The surface that this binder covers on the DUF1311 domain-containing protein from Brevundimonas is mostly helical, a mixture of small, nonpolar and charged residues. The binder is a 75-residue minibinder that lays its second helix across it. All structures and binding outcomes here are computational estimates, and none has been measured.

Target sequence: MIAAFVMATLVQGAQTLPTPTFTAAQVQQAIACADGPDPGECASEHTKRSVLHCMTELPAGADEAAFSQCAGAITDRCVRGWASTTPEMNKRGILVCAAQTRAALRFGVDDWFARADRRMDASIMRQYRAQLATVDGRLRDQTAEITGPDMEVRRAGTQTGIWESFARFLWRSERDGR

Starting binder: MKEIKQTEELIEKLEVLKKMAKEIIEQLKKDQKAGGDLMKALFDMFKTLAMVKYGIYMSKELLKKLEKLEKKKKK

Modelled complex:
């Protein structure tokens, strides 16, 4: 009932009303928030819950492909909900959705560390925190190489992939340790 | 040790996938010039490439740690 009402409203909005848009400033604000010091404030509750589901609630037999399908669907669902007929608005929607996903992944990583801190000794936690510290270097190095046409979309893909890969690494490490 | 060999084999496979992903990205750039709007595809390909490159990096770091442990164990 609610899903059908939402779908009917979206279809009608796309056909009879102007497609909702993001200004360039709104896109920059979303990116800056997602990459800032408090990512949990920058992602919707739904997006954060979706990441936590992938990290904590997959079936016991799930492999890395299952994790990647779970996490990959988060951006895909956001993008589908924000489709536009113009290339510029589609690009802006992708950037906002990627920022939301990135913020939620960072929140999920923080949650993983909070839970691990209660179970693991300090020497093991130091190793995981050293690996977390490499993420910022990888983000800088790989995005710095990306210049030219549509670089903001290519950079967003890179940033999202790095965070998803780190989250997958933490998820897999915890499952192997059981 | 078996884990070192398995990690080396994984790195080798990821290097092949990295090359293939770069070739696909170049083809998508050509297709975009030919009039397609492929922004989502471009995002997805760069995400995939980043995941492969990060996997290689993490596997190489693991290999270094495994090799150090093997040397210390022999002391």

Each candidate makes one edit to the reference, the best design so far, which is initially the starting binder.

The first candidate changes Lys40 to Tyr, and predicted binding improves greatly. The lysine forms a salt bridge with target Asp76 and touches Val79; the tyrosine lies against both and reaches Ile94. A ring covering nonpolar surface is probably worth more here than the ion pair. Nearby, binder Asp37 gains a hydrogen bond to target Asn90, binder Met39 also meets Ile94, and binder Asp44 no longer sits close to the like charge of Asp76. This candidate becomes the reference.

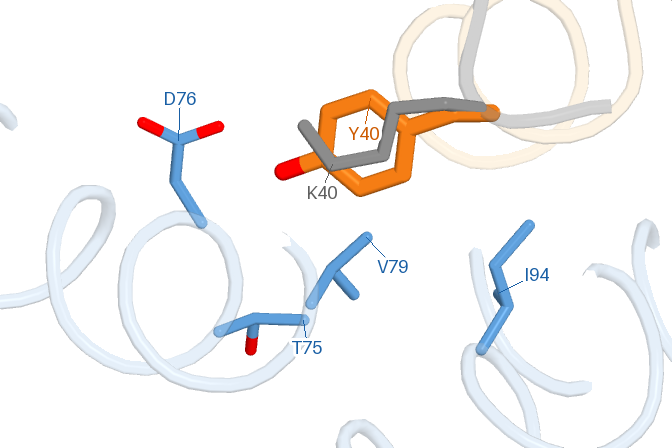
Lys40 to Tyr, with the old side chain in gray, the new one in orange, and target Thr75, Asp76, Val79 and Ile94 in blue. These views use one predicted model apiece and draw its polar contacts as dashes; some don't hold up in repeat predictions, and the text doesn't count them.

As a result of changing Met39 to Leu, predicted affinity is neither gained nor lost. Methionine touches target Lys91, Ile94, Asp150 and Val153. Leucine keeps only Lys91 and Asp150, while binder Gln32 gains a hydrogen bond to Asp150. The position seems to tolerate another nonpolar side chain of similar size. The reference stands.

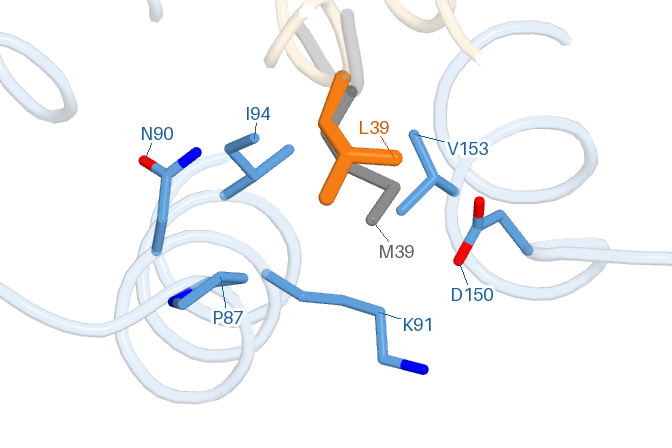
Met39 to Leu beside target Lys91, Ile94, Asp150 and Val153.

Taken alone, the Lys47 to Ala variant is predicted to bind less tightly than the reference. The lysine stretches over target Gly157, Thr160 and Gly161 to form a salt bridge with Glu164. Alanine reaches only Gly157, giving up both surface coverage and charge pairing, and a new contact between binder Lys53 and target Gln142 evidently does not compensate.

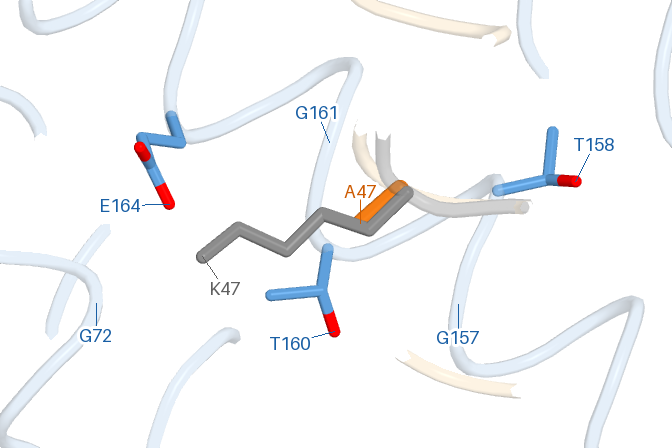
Lys47 to Ala near target Gly157, Thr160, Gly161 and Glu164.

For Phe43 to Leu, the prediction is a loss of affinity. The phenyl ring nestles among target Thr75, Ile94, Ala98, Ala156, Gly157 and Thr160. Leucine retains Ile94 and Gly157 and picks up Val153, but leaves the others uncovered. Nonpolar character alone appears insufficient for a site this broad.

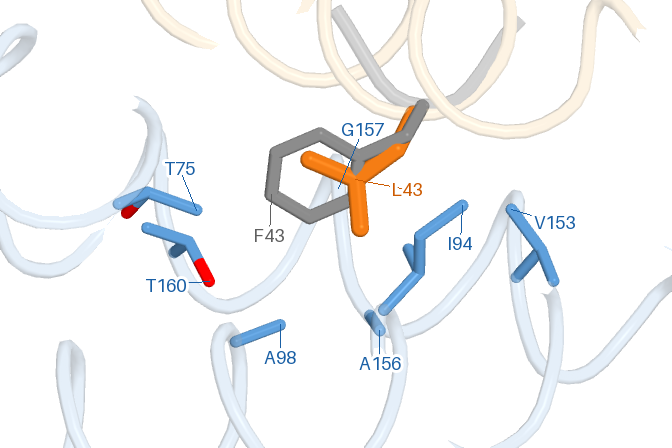
Phe43 to Leu among target Thr75, Ile94, Ala98, Val153, Ala156, Gly157 and Thr160.

After Gln32 to Leu, in the first helix, the binder is expected to bind far more loosely. Glutamine only grazes target Asp150, leucine makes no lasting contact, and binder Lys47 loses touch with target Gly161. These small differences do not explain so large a drop.

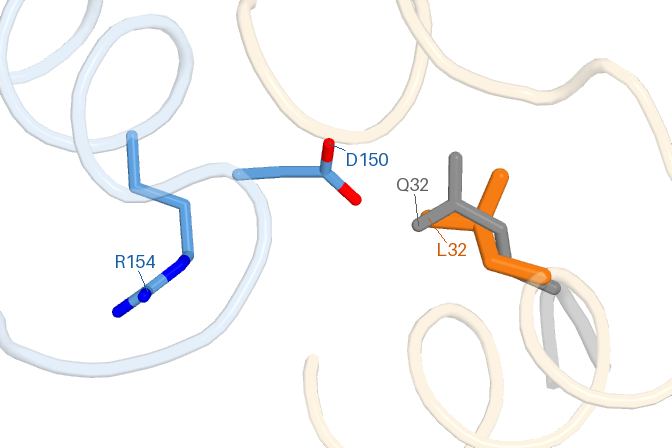
Gln32 to Leu near target Asp150 and Arg154.

Modelled binding falls sharply with Met39 to Glu. The glutamate keeps none of methionine's contacts, the binder shifts on the target, and the hydrogen bond from binder Asp37 to target Asn90 disappears. A carboxylate is probably ill suited to a spot bordered by target Ile94, Val153 and the acidic Asp150, even with Lys91 nearby.

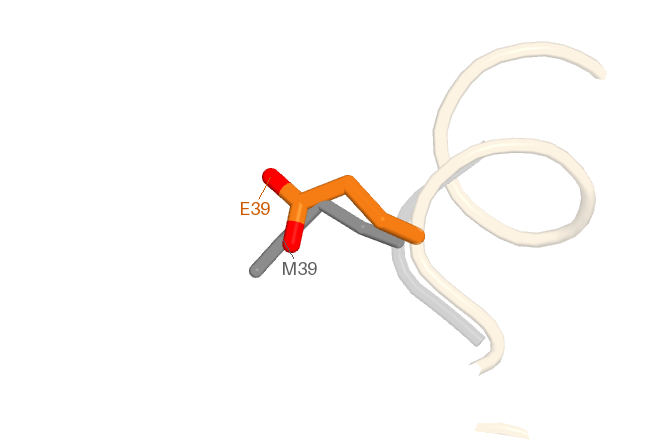
Met39 to Glu, with the old binder laid onto the new pose and no target residue close enough to be drawn.

Changing Tyr57 to Arg costs a great deal of predicted affinity. The tyrosine rests against target Arg138. Arginine still touches that residue but brings two positive charges together, a plausible source of repulsion. The binder moves, and its Asp37 again loses the bond to target Asn90.

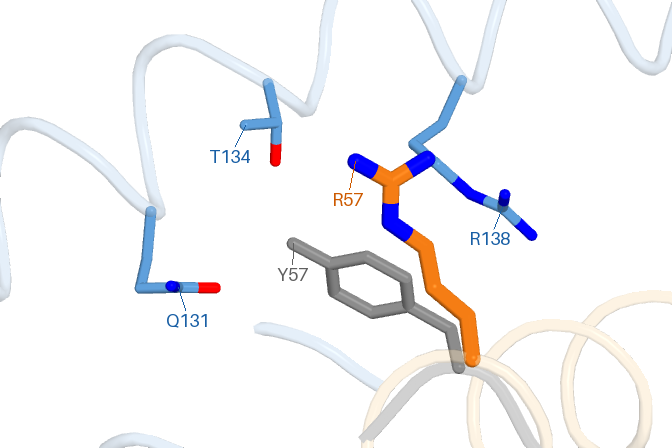
Tyr57 to Arg beside target Gln131, Thr134 and Arg138.

On its own, the Tyr57 to Glu variant is expected to bind far less tightly than the reference. Glutamate does form a salt bridge with target Arg138, but the ring contact is gone, as are the contacts of binder Asp37 with target Asn90 and binder Lys47 with target Gly161. Binder Lys29 also moves away from the like charge of target Arg154, to no evident benefit. Since either charge fares poorly, Arg138 seems to prefer a neutral aromatic face to lie against.

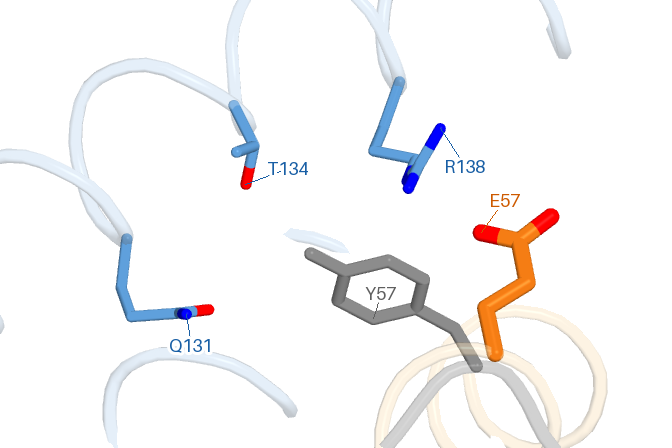
Tyr57 to Glu beside target Gln131, Thr134 and Arg138.

For Lys47 to Ser, the computed outcome is a large loss of affinity. No reliable placement of the binder emerges, so there are no new contacts to read. Serine, like alanine, is presumably too short to span the surface to target Glu164. Its weaker tendency to form helices may explain why it fares worse still.

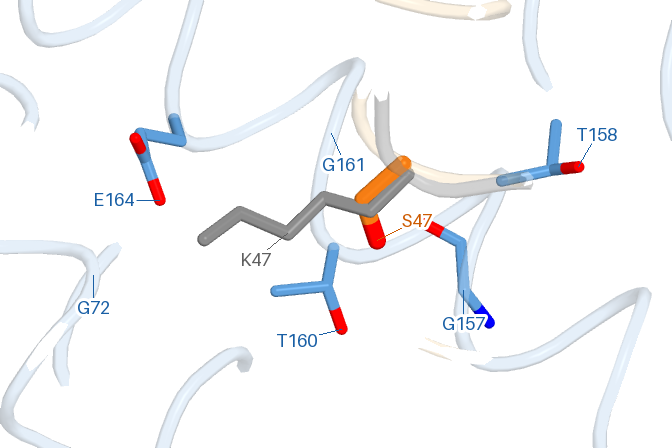
Lys47 to Ser laid onto the earlier pose, near target Gly157, Thr160, Gly161 and Glu164.

After Met51 to Gln, the binder likely binds as before, according to the model. Methionine lies against target Gly161 and Glu164; glutamine keeps the former contact and hydrogen bonds to the latter. The two side chains have similar reach, and the polar bond may offset the nonpolar contact given up. The reference keeps methionine.

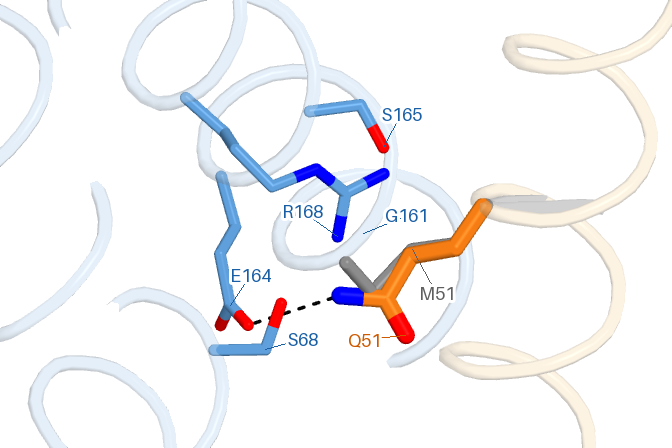
Met51 to Gln near target Gly161, Glu164, Ser165 and Arg168.

Predicted binding is greatly reduced by Phe43 to Thr. The model cannot settle on a position for the binder. Threonine is small, partly polar and branched close to the backbone, so it probably fills even less of the ring's site than leucine does, while also suiting a helix less well.

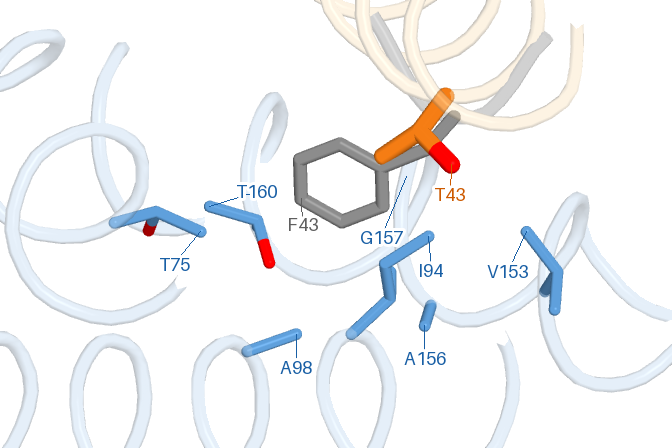
Phe43 to Thr laid onto the earlier pose, among target Thr75, Ile94, Ala98, Ala156, Gly157 and Thr160.

As a result of Lys47 to His, predicted affinity is lost. Histidine preserves the contacts with target Gly157, Thr160 and Gly161, but a hydrogen bond to Glu164 replaces the salt bridge. Because histidine is mostly uncharged at neutral pH, this suggests that lysine's charge matters as well as its reach.

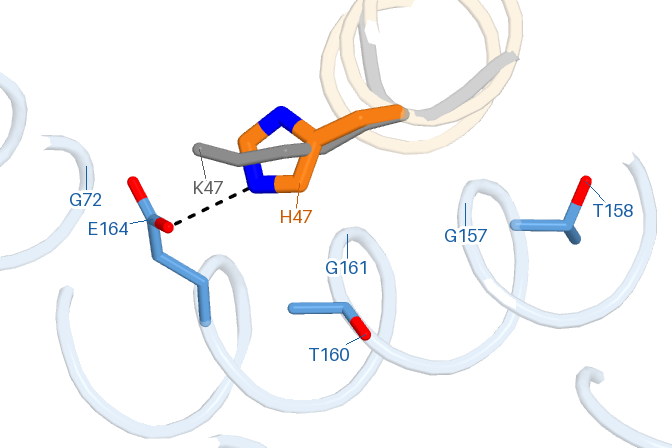
Lys47 to His near target Gly157, Thr160, Gly161 and Glu164.

Taken alone, the Gly55 to Asp variant is predicted to bind more tightly than the reference. Glycine makes no lasting contact, whereas aspartate forms a salt bridge with target Arg168, adding an ion pair without sacrificing a side chain. Replacing glycine may also steady the helix. Elsewhere, binder Tyr40 gains a hydrogen bond to the backbone of target Asp76, binder Phe46 trades target Ile146 and Gly157 for Asp150 and Val153, and binder Met39 leaves Asp150. This candidate becomes the reference.

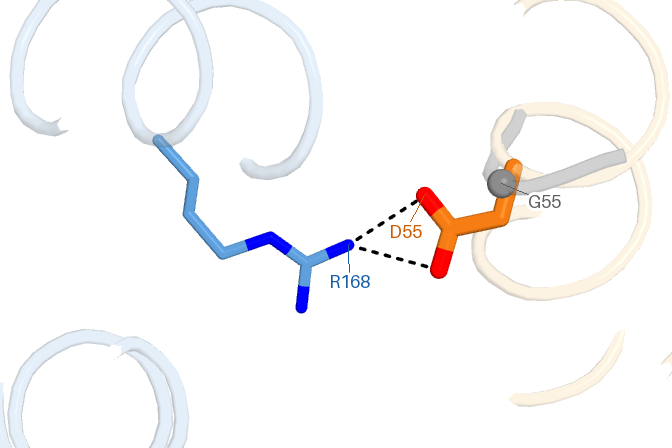
Gly55 to Asp with target Arg168.

For Phe46 to Trp, the prediction is a steep loss of affinity. Phenylalanine fits against target Asp150, Val153 and Arg154, but with tryptophan no dependable complex is modelled. The larger indole ring may be too bulky for this space.

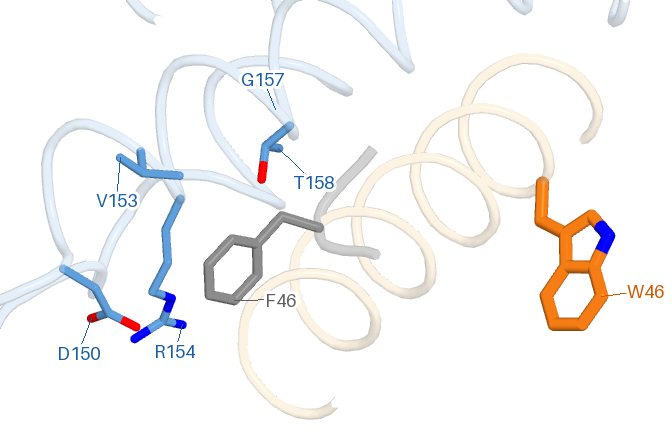
Phe46 to Trp laid onto the earlier pose, near target Asp150, Val153, Arg154, Gly157 and Thr158.

After Ala50 to Asn, the binder is expected to bind much more weakly. Alanine sits against target Thr158, with a backbone hydrogen bond to target Gln142; the asparagine variant has no trustworthy placement. The helices probably approach too closely here to admit a larger, polar side chain.

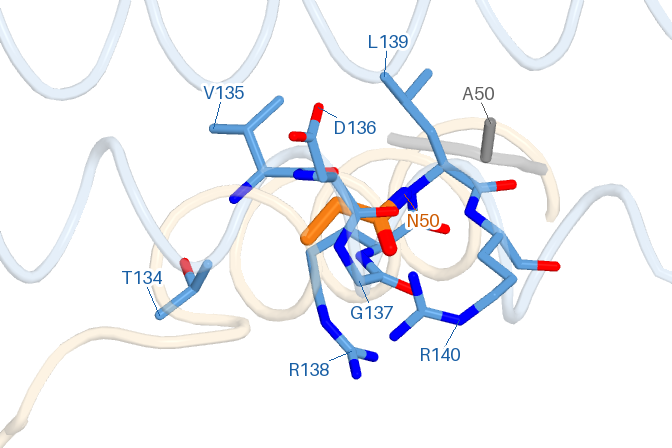
Ala50 to Asn laid onto the earlier pose, with the target stretch from Thr134 to Arg140.

The best design overall carries Lys40 to Tyr and Gly55 to Asp. It is predicted to bind far better than the starting binder, with a confidently modelled interface.

Final binder: MKEIKQTEELIEKLEVLKKMAKEIIEQLKKDQKAGGDLMYALFDMFKTLAMVKYDIYMSKELLKKLEKLEKKKKK

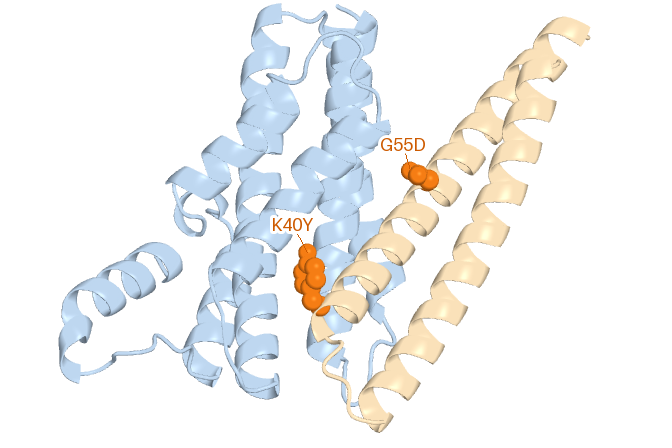
The whole final complex, with the target in pale blue, the binder in pale orange, and the side chains that differ from the start as orange spheres.

For this target, the predictions favor a helix that presents well-fitted aromatic rings: Tyr40 over target Val79 and Ile94, Phe43 in the broad site around Ile94, Ala98 and Gly157, Phe46 against Val153 and Arg154, and Tyr57 against Arg138. Binder Tyr54 and Met58 also cover the region of target Phe166 and Phe169, though neither is tested by an edit. Charge is favored at binder Lys47, which reaches target Glu164, and Asp55, which meets target Arg168. Binder position 39 accepts methionine or leucine, position 51 accepts methionine or glutamine, and position 50 appears to need a small side chain.

The predictions disfavor shrinking Phe43, enlarging Phe46 or Ala50, shortening or neutralizing Lys47, an acid at position 39, either charge at position 57, and leucine in place of Gln32. A salt bridge seems most useful on this surface when it adds to close packing and does not take the place of a ring.